# Editing a minibinder against a CENP-V/GFA domain-containing protein

The target is a CENP-V/GFA domain-containing protein from a Rhodospirillaceae bacterium.

Target sequence: MLEMHSGGCFCGAVRYSTKGQPARSAVCHCRYCQLRTGTAFGISVYFSEDQVTFNNSVCDTFSYNTESGNTATLSRCITCGTTVSWRISIEALSDLVGIAGGTFDPPTFWYDLGREAFTRSKADFCQIVAPESYEDSPIYNPVKRDDGHLKGGI

Starting binder sequence: MSEEEELSKEEIARRVAAFALELKGRVRILLERGVPAEEAKDRLAEEVERFVKRLVPKNPGKASDIYHLLSKEVKKFIKEEEERLAAQ

Predicted structure:
């Protein structure tokens, strides 16, 4: 039997369930993840669409283009603002649903962390225990951004 | 307790290819027996999870990459078998 997990936003208006293991999981230090979370990094847990069910979700979206030519669309609870999920056009991820890894119900971090990405933007006080660590990305060749509040790019 | 040696990249690829062929055969058997496609996918996903944990027990990143690859192959095999049966 495949392992089942659930989660959602802070206020409970957005709920999801997952079936089976994630296809990918990572800590991401990129500037976009820092801004998305207001913290030092994001935790991205990717599943195939058929592994995830969203129940009674009322979400707002925010879309942006990256320097590398990809589009990301974040889904956020319209009531409490928790970013719960996203889609991104990076070819290796384009068929996957991204779940914010801290939004699972306890045991919240049930999944094994597969890697750490974009360490070029890592805060000095962070040290992540992961089996693989990448200055950029293991799945595509990002263009670097050299200016402004998005320096570091993706 | 089993002690798993770290396999070479080439040996991993060889074992994954062999297992993919086994999965293709298992898909055919399940669907010919009338197992619904979603149930077959879930059963085989469990087999893939066990396989990758044995294959790369010390690297969850590599394990999940191989899991994703094989899951795509299973979905492909199911679609192909559904088409074959519909043509009969």

Every structure and binding outcome here is predicted, not measured.

Candidate 1. The edit is E46F, in helix 2 of the binder. The glutamate lies against target M1 and L2 and hydrogen-bonds to their backbone. With E46F, predicted binding improves, and this becomes the running best. The phenylalanine gives up the hydrogen bonding but still rests on M1 and L2. Elsewhere, binder K41 now packs against target D50, and binder Y67 hydrogen-bonds to target Q51. Methionine and leucine are nonpolar, so an aromatic ring probably suits them better than a charged group does.

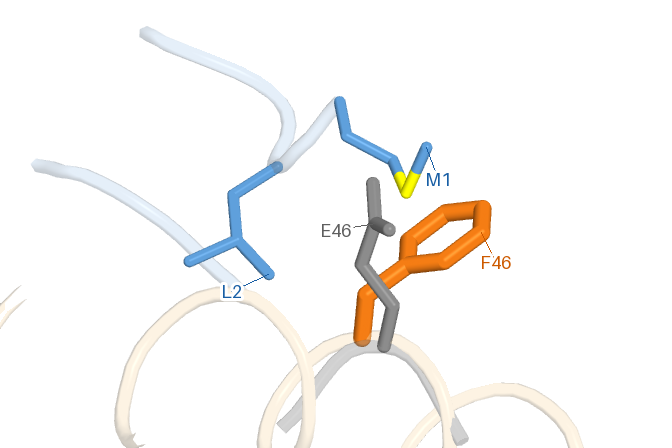
E46F beside target M1 and L2, with the old side chain in gray, the new one in orange and the target's residues in blue. Here and below, any dashes link polar atoms that lie close in one sampled model; the text follows the consensus of the predictions, so the two can differ.

Candidate 2. P60A changes a proline at the start of binder helix 3 that touches target D112 and P131. Under this edit, the modelled interface becomes much stronger, and P60A joins E46F in the running best. The alanine touches only D112, while its binder neighbor N59 picks up contact with P131. Removing the rigid proline ring may let this end of the helix settle more comfortably against the target.

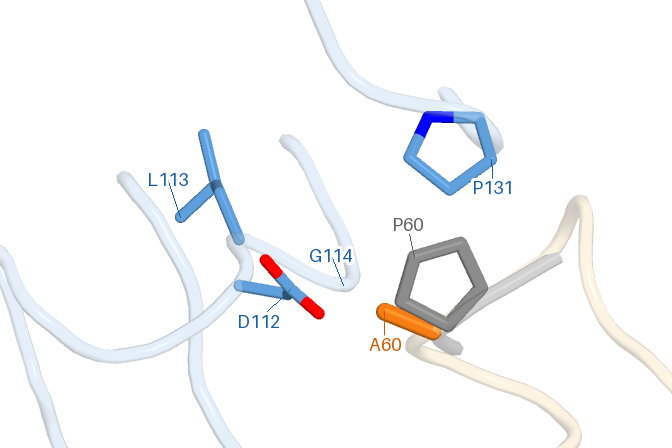
P60A with target D112, L113, G114 and P131.

Candidate 3. F77Y adds a hydroxyl to a ring in binder helix 3 that has no lasting contact with the target. If this edit is made, binding is expected to be comparable, so the running best stays. The tyrosine does not engage the target either. Binder K75 gains a hydrogen bond to target S48, but an extra contact need not mean a better design.

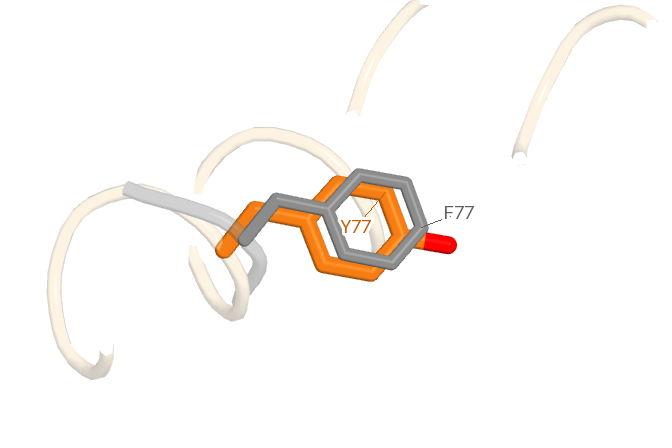
F77Y, with no target residue near enough to draw.

Candidate 4. R50P replaces an arginine in binder helix 2 that makes no consistent target contact. The computed verdict is a large loss, and the edit is dropped. The binder can no longer be placed reliably on the target. Proline lacks the backbone NH that a helix uses for hydrogen bonding, so it probably distorts the stretch carrying binder F46 and E49. A residue can matter without touching the target.

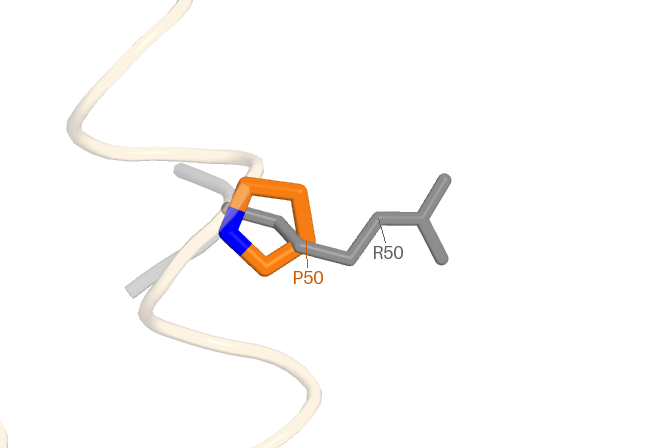
R50P, with no target residue within drawing range.

Candidate 5. G61S adds a small side chain early in binder helix 3, where the glycine backbone hydrogen-bonds to target R115. The substitution sharply reduces predicted affinity and is not kept. No dependable bound arrangement emerges, so the serine's contacts are unknown. A plausible reading is that the backbone comes so close to the target here that even serine crowds it.

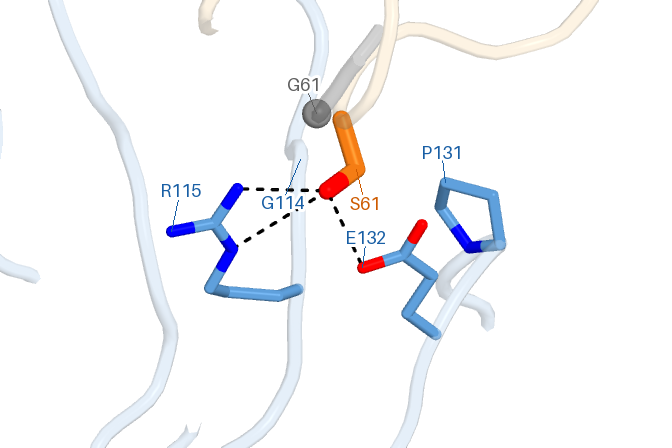
G61S with target G114, R115, P131 and E132.

Candidate 6. F46E puts glutamate back where the binder's phenylalanine rests on target M1 and L2, this time with A60 present. The direction of predicted binding is downward, and F46 stays. The glutamate touches both residues and recovers its hydrogen bonding to their backbone, while binder K75 bonds to target S48. As in candidate 1, nonpolar packing seems worth more here than polar bonds, perhaps because water can satisfy an exposed backbone just as well.

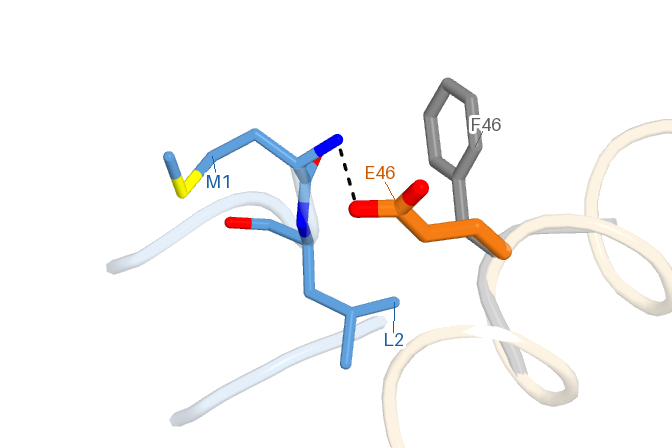
F46E with target M1 and L2.

Candidate 7. E49N shortens and neutralizes a side chain in binder helix 2 that lies against target Q21 and hydrogen-bonds to its backbone. With E49N, predicted binding weakens greatly, and the running best is unchanged. The asparagine still touches Q21 but makes no hydrogen bond to it, and binder H68 loses contact with target L96. Glutamate's reach and charge probably make it the better partner for that backbone.

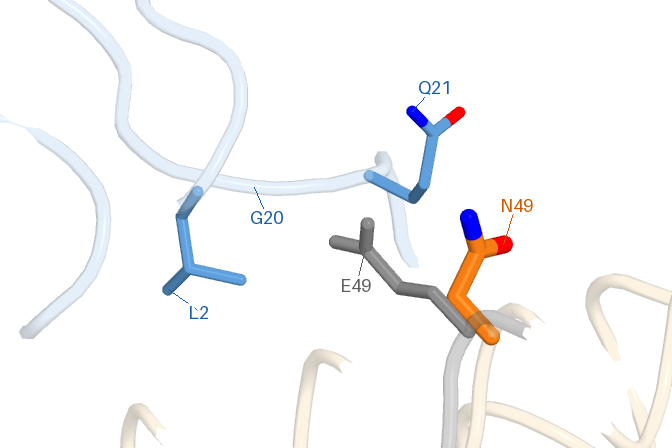
E49N with target L2, G20 and Q21.

Candidate 8. D65L replaces an aspartate in binder helix 3 that forms salt bridges with target R24 and R115. Under this edit, the interface is predicted to become far weaker, so D65 is retained. There is no trustworthy model of the complex from which to read new contacts. Leucine branches much as aspartate does but has no charge, which likely leaves the arginines without a compensating partner.

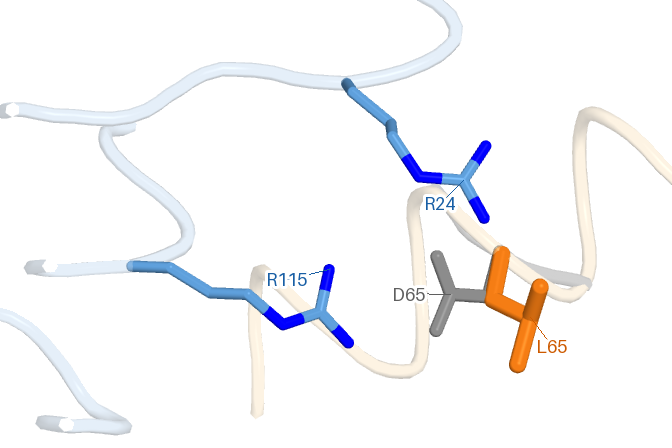
D65L laid onto the earlier design's pose, with target R24 and R115.

Candidate 9. A60V enlarges the binder alanine that sits against target D112. If this edit is made, binding is expected to be much poorer, and the running best keeps A60. The binder's position on the target becomes uncertain. Valine branches right next to the backbone and is less at home in a helix than alanine. Since alanine also outperforms proline, the site appears to favor a very compact side chain.

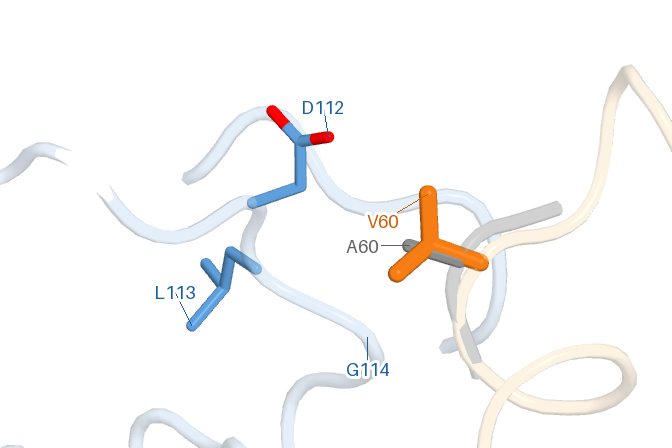
A60V with target D112, L113 and G114.

Candidate 10. D65Y puts tyrosine in place of the binder aspartate paired with target R24 and R115. The predicted verdict is a heavy loss, and the edit is set aside. No convincing docked structure results. An aromatic ring can stack against arginine in other settings, but here that possibility does not seem to make up for the missing charge, and the added bulk may also interfere.

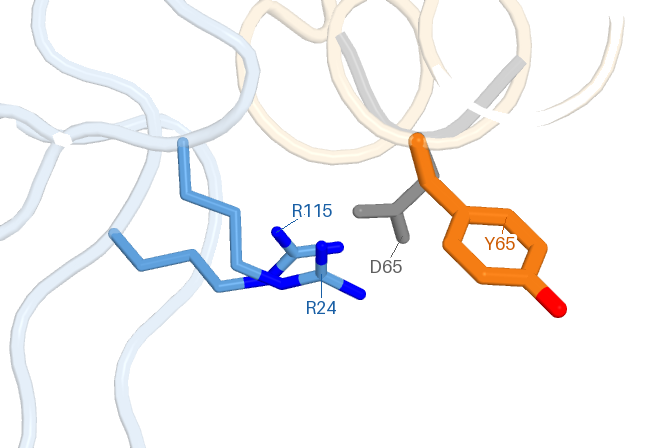
D65Y overlaid on the earlier design's pose, with target R24 and R115.

Candidate 11. A45I enlarges an alanine in binder helix 2 that touches target L2. The substitution enhances predicted affinity and enters the running best alongside E46F and P60A. The isoleucine also sits on L2. Binder Y67 gains a hydrogen bond to the backbone of target Q21 and contact with target P22, while binder H68 loses contact with target L96. The larger nonpolar side chain probably covers L2 more fully, though the shifts elsewhere could contribute.

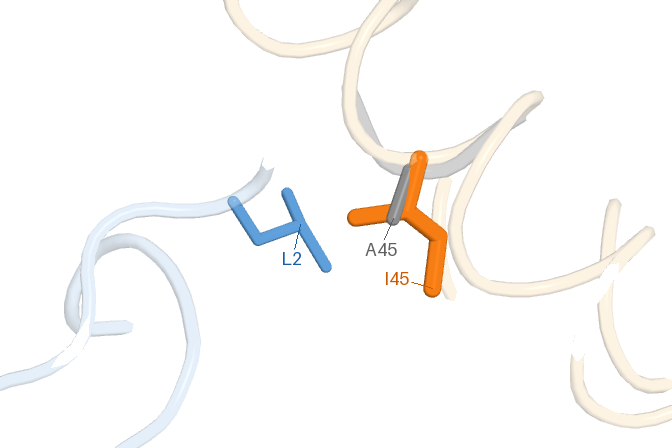
A45I with target L2.

Candidate 12. K9P places proline in binder helix 1, at a lysine with no persistent target contact. Predicted binding moves in neither direction to any clear degree, and the edit is not carried forward. The proline does not engage the target either. The contrast with R50P may come from location: this position is near the start of the chain, outside the helices that form the interface.

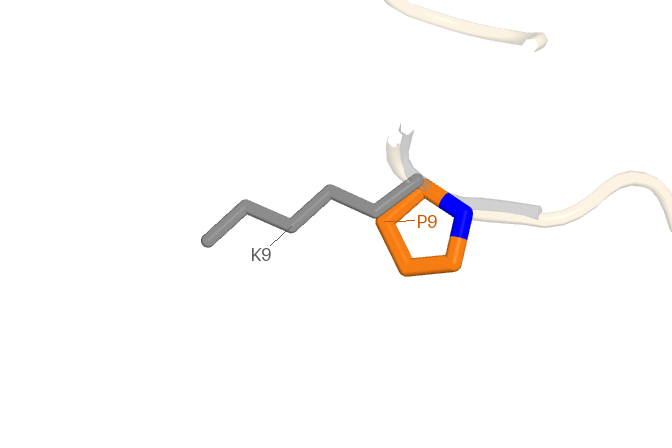
K9P, with no target residue close enough to show.

Candidate 13. Y67L replaces a tyrosine in binder helix 3 that lies across target Q21, P22 and A23 and hydrogen-bonds to target Q51 and the Q21 backbone. With Y67L, predicted binding holds about steady, and the running best keeps Y67. The leucine retains only the packing against Q21. The contacts do not explain why so little changes, but the result suggests that the gain in candidate 11 does not depend on the tyrosine's new interactions.

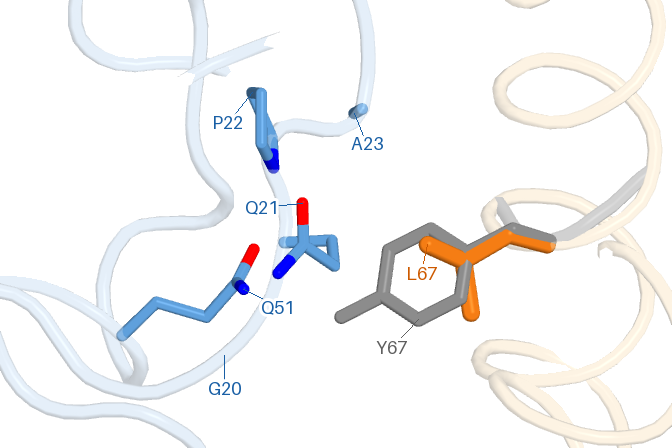
Y67L with target G20, Q21, P22, A23 and Q51.

Candidate 14. K58E reverses the charge of a binder loop residue that only grazes target P131. Under this edit, the modelled interface becomes much weaker, so K58 stays. The glutamate likewise just brushes P131. Binder N59 stops packing against target E132, and binder K75 gains a hydrogen bond to target S48. These small changes hardly account for so large an effect. One possibility is longer-range repulsion, since this end of the binder faces the acidic target residues D112 and E132.

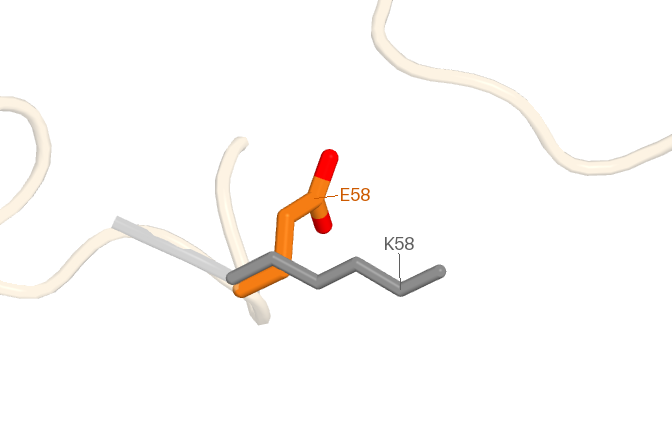
K58E, with no target residue near enough to be drawn.

Candidate 15. E49A trims the binder glutamate that, in the running best, touches target L2 and Q21 and hydrogen-bonds to the Q21 backbone. If this edit is made, binding is expected to be far poorer, and E49 is retained. The alanine has no stable target contact, and binder Y67 loses its interactions with target P22 and Q51. Candidate 13 suggests those are dispensable, so the likelier cause is the missing bond to the Q21 backbone, which E49N also lacks.

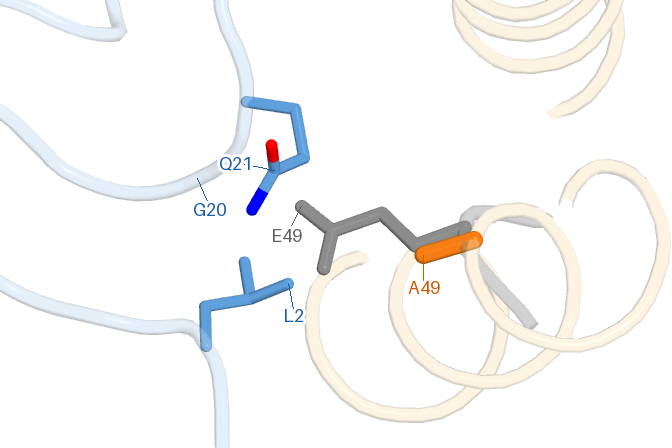
E49A with target L2, G20 and Q21.

Candidate 16. K75E reverses the charge of a lysine in binder helix 3 that forms a salt bridge with target D50. The computed verdict is a large loss, and the edit is discarded. The prediction no longer settles on a credible complex. Setting one carboxylate opposite another probably turns an attraction into a repulsion, though this edit cannot separate the cost of the lost bridge from that of the new charge.

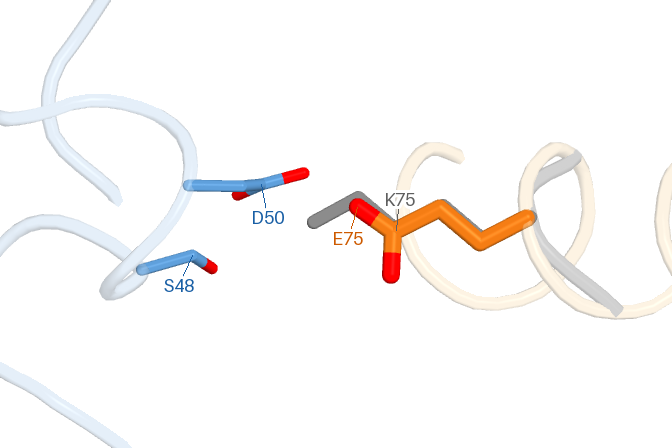
K75E placed on the earlier design's pose, with target S48 and D50.

Candidate 17. F46K puts lysine where the binder's aromatic ring covers target M1 and L2. The substitution greatly reduces predicted affinity, and F46 remains. The bound structure is too uncertain to assign contacts. Both charges now fare worse than phenylalanine here, consistent with a preference for nonpolar surface. Lysine also cannot accept hydrogen bonds from the target backbone as glutamate can.

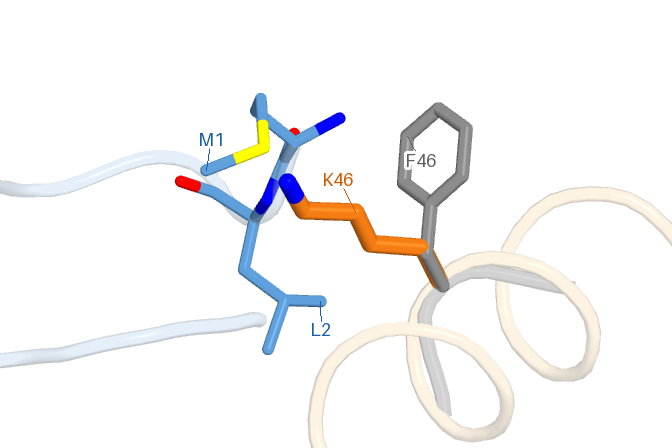
F46K laid onto the earlier design's pose, with target M1 and L2.

Candidate 18. D65Q offers a longer, neutral amide in place of the binder aspartate that bridges target R24 and R115. The direction of predicted binding is steeply downward, and the edit is not adopted. No reliable binding mode is found. Glutamine can hydrogen-bond, yet it fails as leucine and tyrosine do, which suggests that the arginines need a negative charge, perhaps on a short side chain.

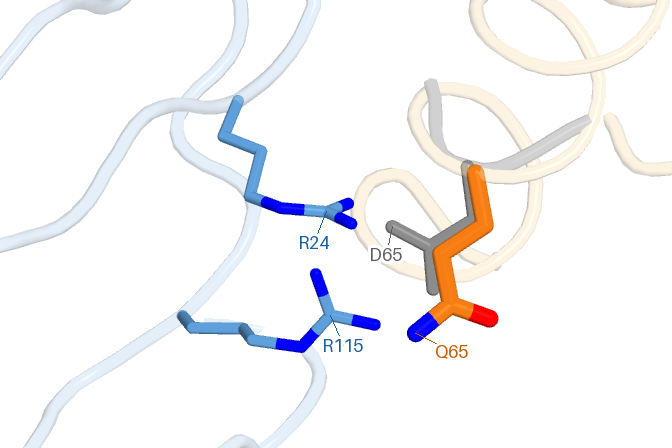
D65Q overlaid on the earlier design's pose, with target R24 and R115.

The best design overall is candidate 11, which carries A45I, E46F and P60A. It is predicted to bind far better than the starting design, and its interface is modelled with confidence.

Final binder sequence: MSEEEELSKEEIARRVAAFALELKGRVRILLERGVPAEEAKDRLIFEVERFVKRLVPKNAGKASDIYHLLSKEVKKFIKEEEERLAAQ

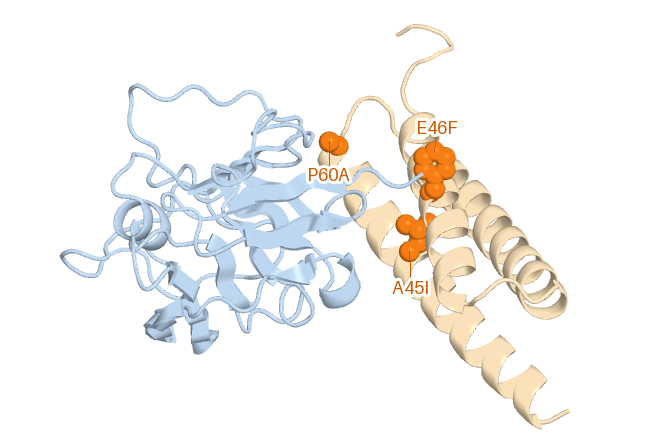
The whole final complex, with the target in pale blue, the binder in pale orange and the side chains changed by A45I, E46F and P60A as orange spheres.

Against this target, the predictions favor substantial nonpolar side chains on binder helix 2, with I45 on target L2 and F46 on target M1 and L2. Either charge at position 46 does worse. Nearby, they favor glutamate at binder position 49, which reaches the backbone of target Q21 where asparagine and alanine make no such bond. At the start of helix 3 they favor small residues: alanine over proline or valine at 60, and glycine over serine at 61.

The predictions also favor matched charges, with binder D65 facing target R24 and R115, and binder K75 facing target D50. Binder E38 and D42 pair with target K19, binder K41 with target D50, and binder K72 with target D95, although no edit tests these pairings. Binder Y67 tolerates leucine despite its extensive contacts. The changes to avoid are removing the charge at 65, making 58 or 75 acidic, adding bulk to A60 or G61, and putting proline inside an interface helix, as at position 50, even where the side chain does not engage the target.